# Nanobody substitutions against a Kickxellaceae phosphoribosylanthranilate isomerase

A loop tryptophan near the target's C-terminus marked the binding site, which also took in nearby helices and an N-terminal loop. The target was N-(5'-phosphoribosyl)anthranilate isomerase from Kickxellaceae, an enzyme of tryptophan biosynthesis, and the binder was a nanobody. All structures and binding outcomes here were predictions, with no measurements behind them.

Target sequence: MPNEKQCPSVVVKTCGVQTVEAAAAATEAGADVVGVIFAPSGRVIDVARAQEIARAIRVTQKGMGSNEMVEDHASDNSSEAPMLTSDLHERISRDSTTNEYFSKCYQHIFGQTRRRPLLAGVFQNQDVEYIISVARSVPLDLVQLHGSEPLDMARNIPVPVIKVFHVDDQFSLDSNSDMFQTFYHSIILLDTKVGGTDQQGGKGVSFDWSIARQVADKGVPFMMAGGLTAENVAQAVAVGQPWGVDVSSGIETNKTKDPTKIRAFVNNAKCG

Starting nanobody: EVQLVESGGGLVQAGGSLRLSCVASGIIVSSSILAWYRQPPGNERDWVATIAGRATAYADSVKGRFTVSRDNAKNTLYLQMNSLEPEDTATYYCWDRFNEIWGQGTLVTVSS

Predicted structure:
């Protein structure tokens, strides 16, 4: 029976990674995306550190560890090269519906077996020339636009773009129709609107995950972030029905990435 | 090819119980996000329940009365429906999130 893994194929992104050790831990835990931050924040890193992280994820065995897969020369690193946005878009018919476009983006980006996680760089309202320079230099597999960037900026970025859309209790599909524009961003990320809500009286903030199901009901894949932890992610997946989840502070202890929390988060997101 | 086939619907008196089955082929039920939806006569489909890994979620109208589960060896999703009310009358569909595939549905009629 080919079902040794009895867990949903939910994509897991671990973000705000600042060290080689944290990147290796995320990779060993089975994360699909490692995120590094170039926007001003307490978790920002520079290009040189991102390059160290890029190298580390390429030499670390992904998933449940076995050292038999390390140093296998038949493991062709060229199959792990970044996918260019132009190549991705050439594989998708211009006549695709919204859900067909985003589903094919997701399938092409995440659907192939990979020996390493993808590396995403997070930017917020920064110059596109800077973003392109960083994406090429590291290199990045994905670019995340976390601010209020115009969607057409994504057309200038050489690798697929995750565009963040901030959600609060006033969210509607009509007021967020830009989310469904095709051939700009490749991945939709729904995240809690900062400064707009204190749902539980000063606690860490998640938006109501049933709001995300409005997007799922359109057949559109998305990633979901905002206040996720090992303890709540399985419920978030059941309620919101995302194709992927994104976590940063929920896998930290004393502002440092915690390998035990990383493993628990990945396991619970994929297995419940 | 991916298929979902529902069965177990029928006529039942209010207060009664039914168990619906959804047999999957072409996917592994434990590797997906699976859900039950229902379409009451003359209305749109409504979400009923979701199972993802060990986690489950329910619409408010069915909490405490319905239970979603699966049998991985049989590659089958279940919906146990207890304390049925006439308002539960609908065609019930199973749905696979990742392939966007619906079953053909099974009719449940709850008589007063």
């Amino acid at each position: 029976m080919p079902n040794e893994k009895q867990c949903p194929s939910v994509v897991v992104k671990t973000c705000g990674v600042q060290t080689v050790e944290a990147a290796a831990a995320a990779t060993e835990a089975g994360a699909d995306v490692v995120g590094v931050i170039f926007a001003p924040s307490g978790r920002v890193i520079d290009v040189a550190r991102a390059q160290e992280i890029a190298r580390a994820i390429r030499v670390t065995q992904k998933g449940m560890g076995s050292n038999e897969m390390v140093e296998d020369h038949a493991s062709d690193n060229s199959s792990e090269a970044p996918m260019l946005t132009s190549d991705l878009h050439e594989r998708i018919s211009r006549d695709s519906t919204t859900n067909e476009y985003f589903s094919k983006c997701y399938q092409h980006i995440f659907g192939q077996t990979r020996r390493r996680p993808l590396l995403a760089g997070v930017f917020q309202n920064q110059d596109v020339e800077y973003i392109i320079s960083v994406a090429r230099s590291v290199p990045l597999d994905l670019v995340q636009l976390h601010g209020s960037e115009p969607l057409d900026m994504a057309r200038n970025i050489p690798v697929p773009v995750i565009k963040v859309f901030h959600v609060d209790d006033q969210f509607s599909l009509d007021s967020n129709s830009d989310m469904f524009q095709t051939f700009y961003h490749s991945i939709i990320l729904l995240d809690t609107k900062v400064g707009g809500t204190d749902q539980q009286g000063g606690k860490g903030v998640s938006f109501d995950w049933s709001i995300a199901r409005q997007v799922a009901d359109k057949g559109v894949p998305f990633m979901m972030a905002g206040g996720l932890t090992a303890e709540n992610v399985a419920q978030a997946v059941a309620v919101g029905q995302p194709w992927g989840v994104d976590v940063s502070s929920g896998i930290e202890t004393n502002k440092t990435k915690d390998p035990t929390k990383i493993r628990a988060f990945v396991n619970n997101a994929k297995c419940g | 090819e991916v298929q979902l086939v529902e069965s177990g619907g029928g006529l039942v008196q209010a207060g009664g119980s039914l168990r619906l089955s959804c047999v999957a082929s072409g996917i592994i039920v434990s590797s997906s996000i699976l859900a039950w939806y229902r379409q009451p006569p003359g209305n749109e489909r409504d979400w009923v329940a979701t199972i993802a890994g060990r986690a489950t979620a329910y619409a408010d109208s069915v909490k405490g009365r319905f239970t979603v589960s699966r049998d991985n060896a049989k590659n089958t999703l279940y919906l146990q429906m207890n304390s049925l009310e006439p308002e539960d009358t609908a065609t019930y569909y199973c749905w696979d999130r990742f392939n966007e595939i619906w079953g053909q549905g099974t009719l449940v009629t709850v008589s007063s």

Numbering ran sequentially along each chain, without an antibody scheme. Each mutant was built on, and compared with, the reference: the best design up to that point.

## 1. p.Ala55Glu

The nanobody's Ala55, in CDR2, rested against Ala234 in a target helix. The predicted effect of glutamate was strongly negative, and no reliable complex emerged. A long, charged side chain probably fitted badly where two methyl-bearing residues had met.

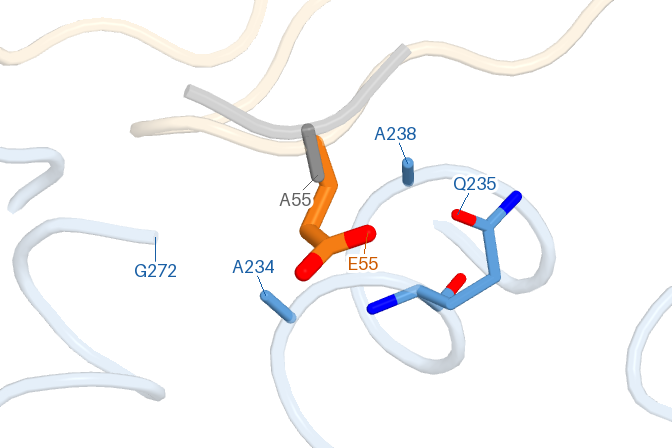
Substitution p.Ala55Glu overlaid on the reference pose near target Ala234, Gln235 and Ala238, with the old side chain gray, the new one orange and target residues blue. These views use one predicted model apiece and draw its polar contacts as dashes; only those that persist from model to model count as bonds in the text.

## 2. p.Arg97Phe

Arg97, in CDR3, lay against target Ala216 and Trp243 and hydrogen-bonded to the backbone of Val220 and Gln241. By the model, the mutant was far less likely to bind. Its placement was uncertain, perhaps because a phenyl ring could not donate hydrogen bonds to backbone carbonyls as arginine could.

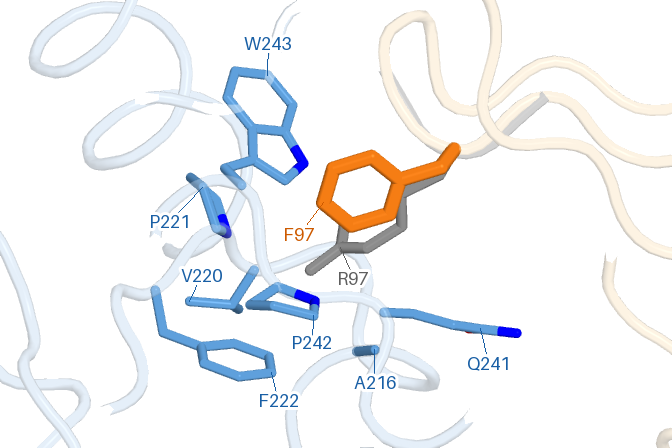
Substitution p.Arg97Phe overlaid on the reference pose beside target Ala216, Val220, Gln241 and Trp243.

## 3. p.Phe98Val

Phe98, also in CDR3, contacted target Ser9 and Trp243. Valine brought a large predicted loss and left no dependable pose. Though hydrophobic, it presumably lacked the reach and flat surface to span the two target loops.

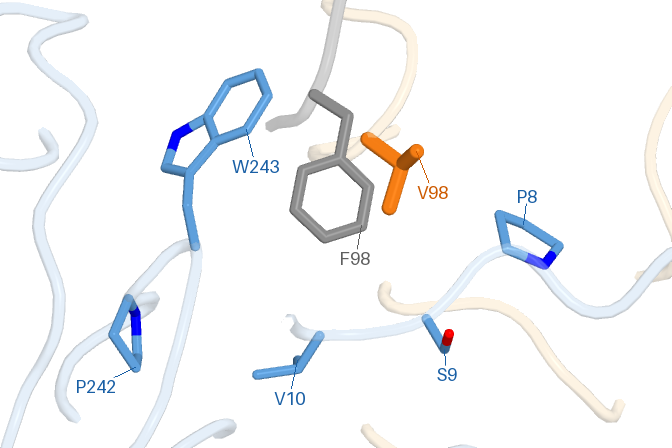
Substitution p.Phe98Val near target Pro8, Ser9, Val10 and Trp243.

## 4. p.Ser30Gly+p.Phe98Asp

Ser30, in CDR1, touched target Gln6 and shared a backbone hydrogen bond with Cys7, while Phe98 met Ser9 and Trp243. This mutant was a poorer predicted binder.

Gly30 made no lasting contact, and Asp98 only grazed target Ser9. Elsewhere, Ile33 left target Val237, and Arg54 and Arg97 lost their bonds to the target backbone at Gly272 and Val220, respectively. Removing the ring may again have hurt, although the glycine could have contributed.

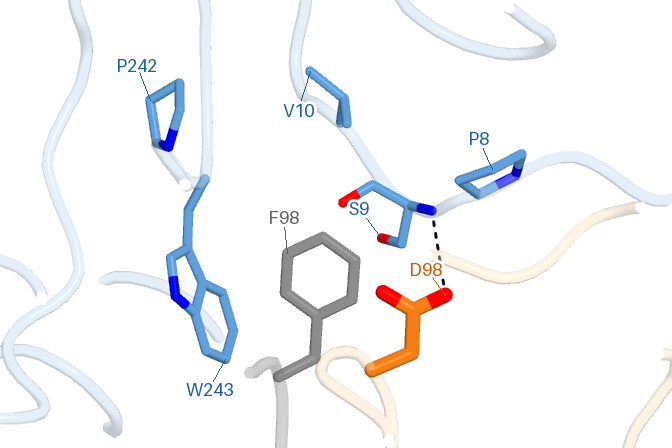
Substitution p.Phe98Asp near target Pro8, Ser9, Val10 and Trp243.

## 5. p.Ser31Asp+p.Arg54Asn

Ser31, in CDR1, shared a backbone hydrogen bond with target Ser9. Arg54, in CDR2, lay against target Gly272 and bonded to its backbone. The mutant was expected to be a stronger binder and became the reference, so both substitutions were carried forward.

Asp31 brushed target Cys7 and Pro8, while Asn54 had no persistent partner. These sparser contacts did not explain the gain, and neither substitution could be credited separately.

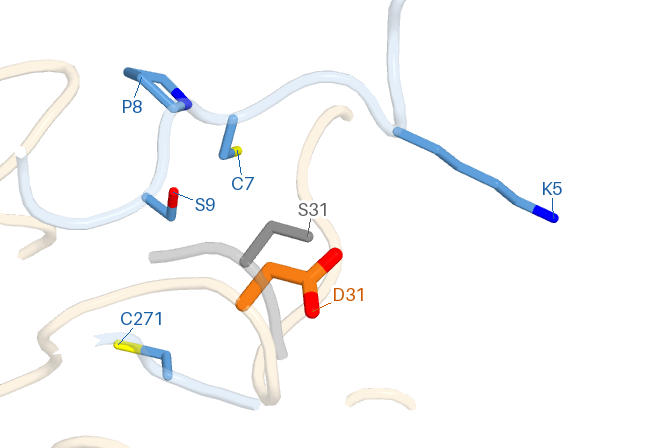
Substitution p.Ser31Asp near target Lys5, Cys7, Pro8 and Ser9.

## 6. p.Arg97Met

In the new reference, Arg97 nestled against target Ala216, Gln241 and Trp243, still bonding to the Val220 and Gln241 backbone. Methionine gave a much poorer predicted binder, which could not be placed with confidence. It offered length and flexibility but no guanidinium group, suggesting, as phenylalanine had, that nonpolar contact alone was insufficient.

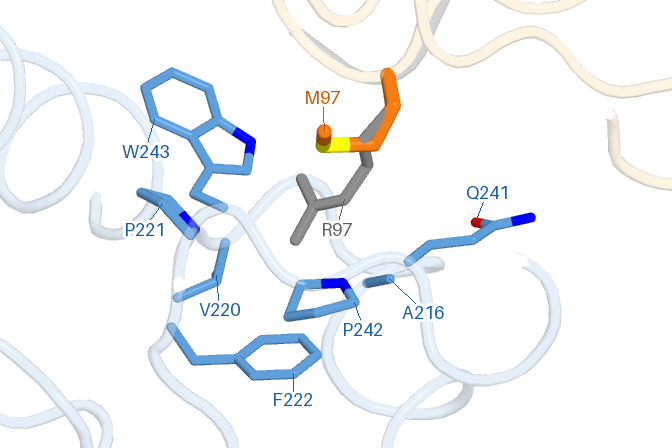
Substitution p.Arg97Met overlaid on the reference pose beside target Ala216, Val220, Gln241 and Trp243.

## 7. p.Ser32Ile+p.Arg97His

Ser32, in CDR1, had no regular target partner, whereas Arg97 tied CDR3 to the target backbone beside Trp243. The predicted effect was sharply negative, and the binding arrangement was unresolved. Histidine could donate hydrogen bonds but was probably too short to reproduce arginine's. Added bulk at position 32 may also have mattered.

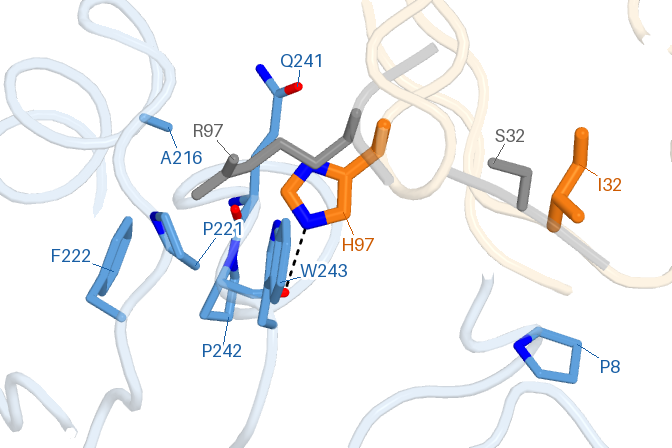
Substitutions p.Ser32Ile+p.Arg97His near target Pro8, Ala216, Gln241 and Trp243.

## 8. p.Ile28Thr

Ile28, in CDR1, made no sustained contact with the target. Predicted binding was essentially unchanged, and the reference was kept. Thr28 likewise stayed clear of the target, which plausibly explained why a more polar residue was tolerated.

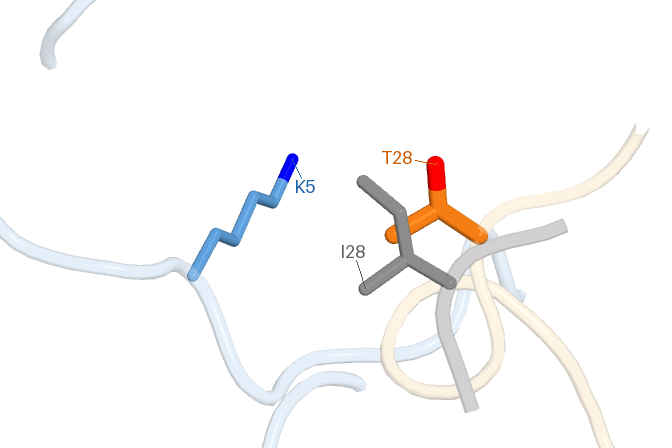
Substitution p.Ile28Thr near target Lys5.

## 9. p.Asp31Ser+p.Glu100Leu

Asp31 lightly touched target Cys7 and Pro8, and Glu100, in CDR3, lay against Gly219. The pair produced a large predicted loss, with no trustworthy complex. Serine had been compatible with a bound pose in the starting design, which cast some suspicion on replacing a carboxylate with leucine. The two effects were not separated, however.

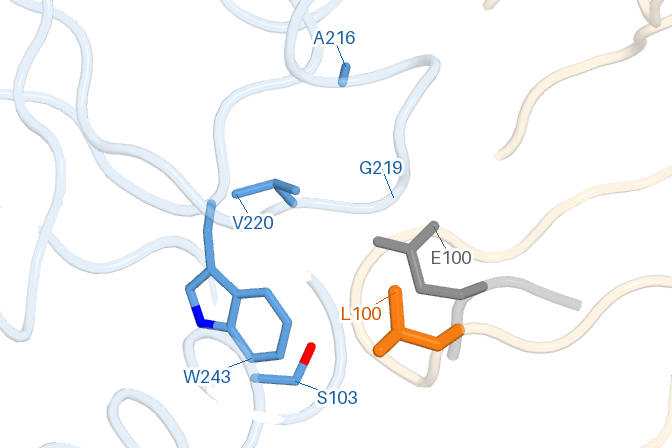
Substitution p.Glu100Leu near target Ser103, Gly219 and Trp243.

## 10. p.Ser32Tyr+p.Thr50Val

Ser32 lacked a stable target contact. Thr50, in CDR2, sat against target Ala238 and hydrogen-bonded to its backbone and to Gln241. The model made this mutant much less likely to bind and found no convincing pose. Valine kept threonine's shape without its hydroxyl, so lost hydrogen bonds were a plausible cause, as was crowding by Tyr32.

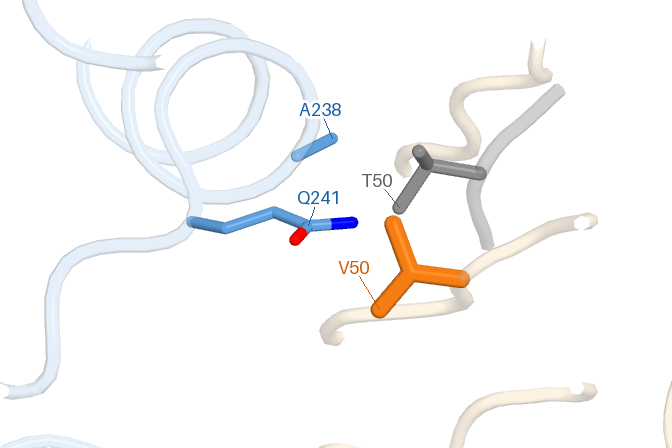
Substitution p.Thr50Val beside target Ala238 and Gln241.

## 11. p.Asp31Glu+p.Ile33Gly

Asp31 skimmed target Cys7 and Pro8, while Ile33, also in CDR1, leaned on Val237 and Gln241. The mutant was expected to be a far weaker binder.

The nanobody shifted, with Glu31 making only glancing contact with target Cys7, Pro8, Ser9 and Lys270, and Gly33 making none that held. Thr50 lost its bond to the target's Ala238 backbone, and Arg97 lost its Ala216 contact and Val220 bond. Removing isoleucine may have taken away a hydrophobic support, though Glu31 could have shared responsibility.

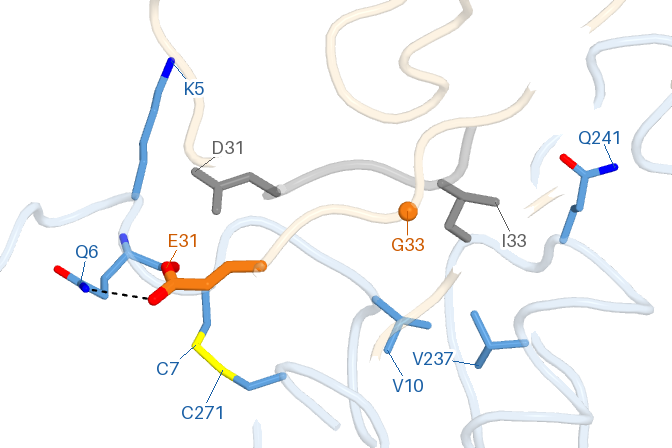
Substitutions p.Asp31Glu+p.Ile33Gly near target Cys7, Val10, Val237 and Gln241.

## 12. p.Thr50Gln

Thr50 lay against target Ala238, hydrogen-bonding to its backbone and to Gln241. Glutamine alone caused a large predicted loss and left the pose in doubt. Its amide probably reached too far for this close approach. Together with the valine-containing mutant, this suggested a need for both compactness and hydrogen bonding.

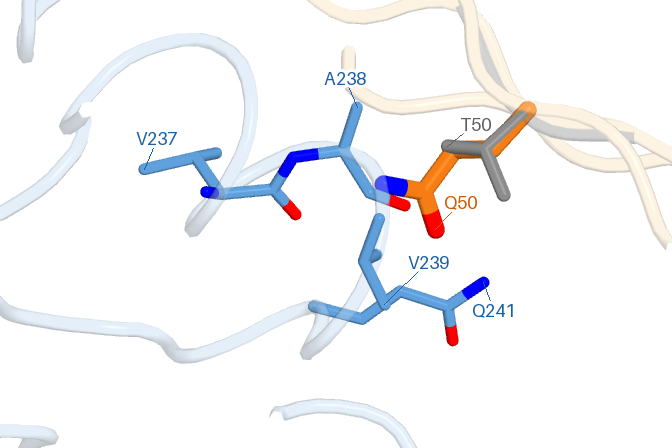
Substitution p.Thr50Gln overlaid on the reference pose beside target Val237, Ala238 and Gln241.

## 13. p.Trp95Tyr

Trp95, at the base of CDR3, made only marginal contact with target Ala216 and Gln241. With tyrosine, the nanobody was a far poorer predicted binder, without a credible pose. Such light contacts did not account for the loss; the larger indole ring may have supported the shape of CDR3.

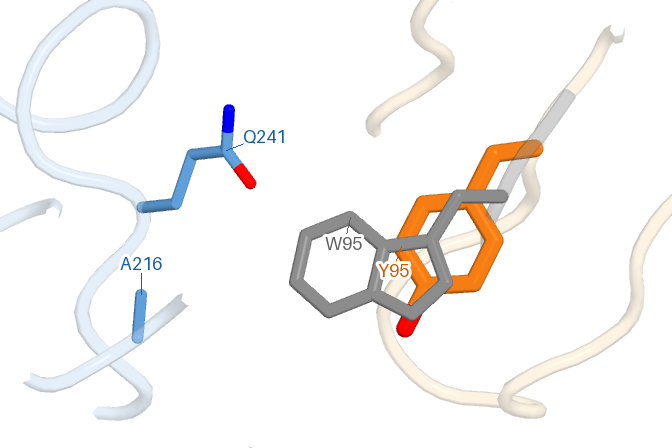
Substitution p.Trp95Tyr near target Ala216 and Gln241.

## 14. p.Ile27Gly

Ile27, in CDR1, had no consistent contact with the target. The predicted effect of glycine was positive, and this mutant became the reference.

Gly27 also stayed off the target, and Glu100 lost its contact with target Gly219, so these contacts did not explain the gain. Glycine's backbone freedom may have let CDR1 settle more favorably.

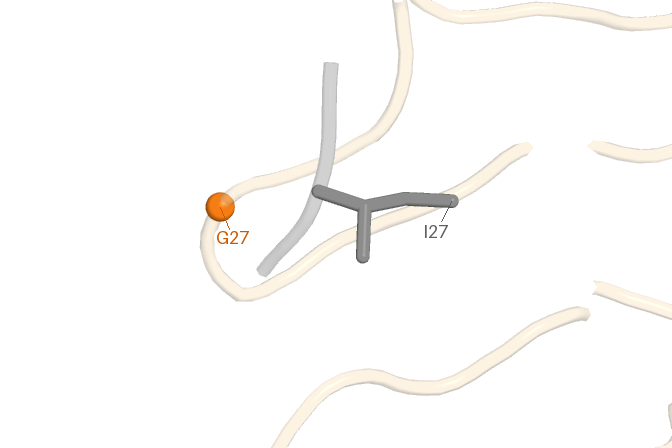
Substitution p.Ile27Gly with the earlier binder overlaid on the new pose and no target residue close enough to be drawn.

## The best design

The overall best carried p.Ile27Gly+p.Ser31Asp+p.Arg54Asn. It was expected to be a much stronger binder than the starting nanobody, and its interface was modelled with confidence.

Final nanobody: EVQLVESGGGLVQAGGSLRLSCVASGGIVSDSILAWYRQPPGNERDWVATIAGNATAYADSVKGRFTVSRDNAKNTLYLQMNSLEPEDTATYYCWDRFNEIWGQGTLVTVSS

In this complex, Asp31 shared a backbone hydrogen bond with target Ser9, and Phe98 covered target Pro8, Ser9, Val10 and Trp243. Glu100 hydrogen-bonded to target Ser103 and lay against Trp243. From the framework, Tyr37 bonded to target Asp217 and Gln241, Trp47 rested on Arg213, and Asn72 bonded to Gln6.

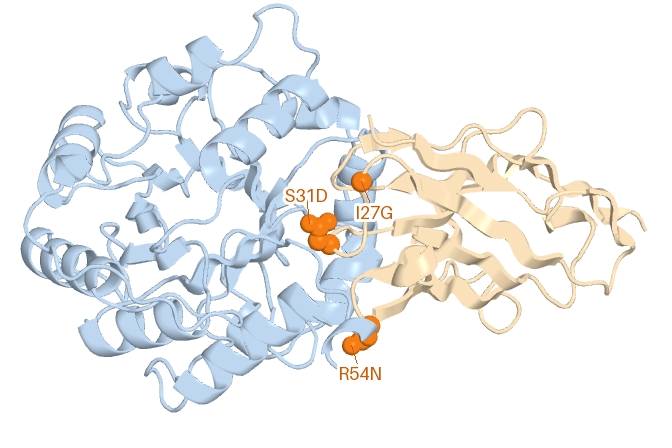
The whole final complex, with the target pale blue, the nanobody pale orange and side chains that differ from the start as orange spheres.

## What the predictions favored for this target

The predictions favored an arginine at nanobody position 97, reaching the target's Val220 and Gln241 backbone, and an aromatic ring at 98 against target Trp243. Along the target helix bearing Ala234 and Ala238, they favored a small residue at 55 and a compact hydrogen-bonding one at 50. Tryptophan was preferred at 95. Hydrophobic Ile33 against target Val237 and polar Glu100 also appeared worth keeping, although each was changed only in a pair.

The substitutions to avoid, by the model, were those that removed the guanidinium at 97, shrank the rings at 95 or 98, or put long side chains at 50 or 55. Bulk at 32 remained suspect but was never tested alone. The predicted gains came at positions with little or dispensable side-chain contact, from glycine at 27 and from Asp31 with Asn54, while the central interface residues stayed in place.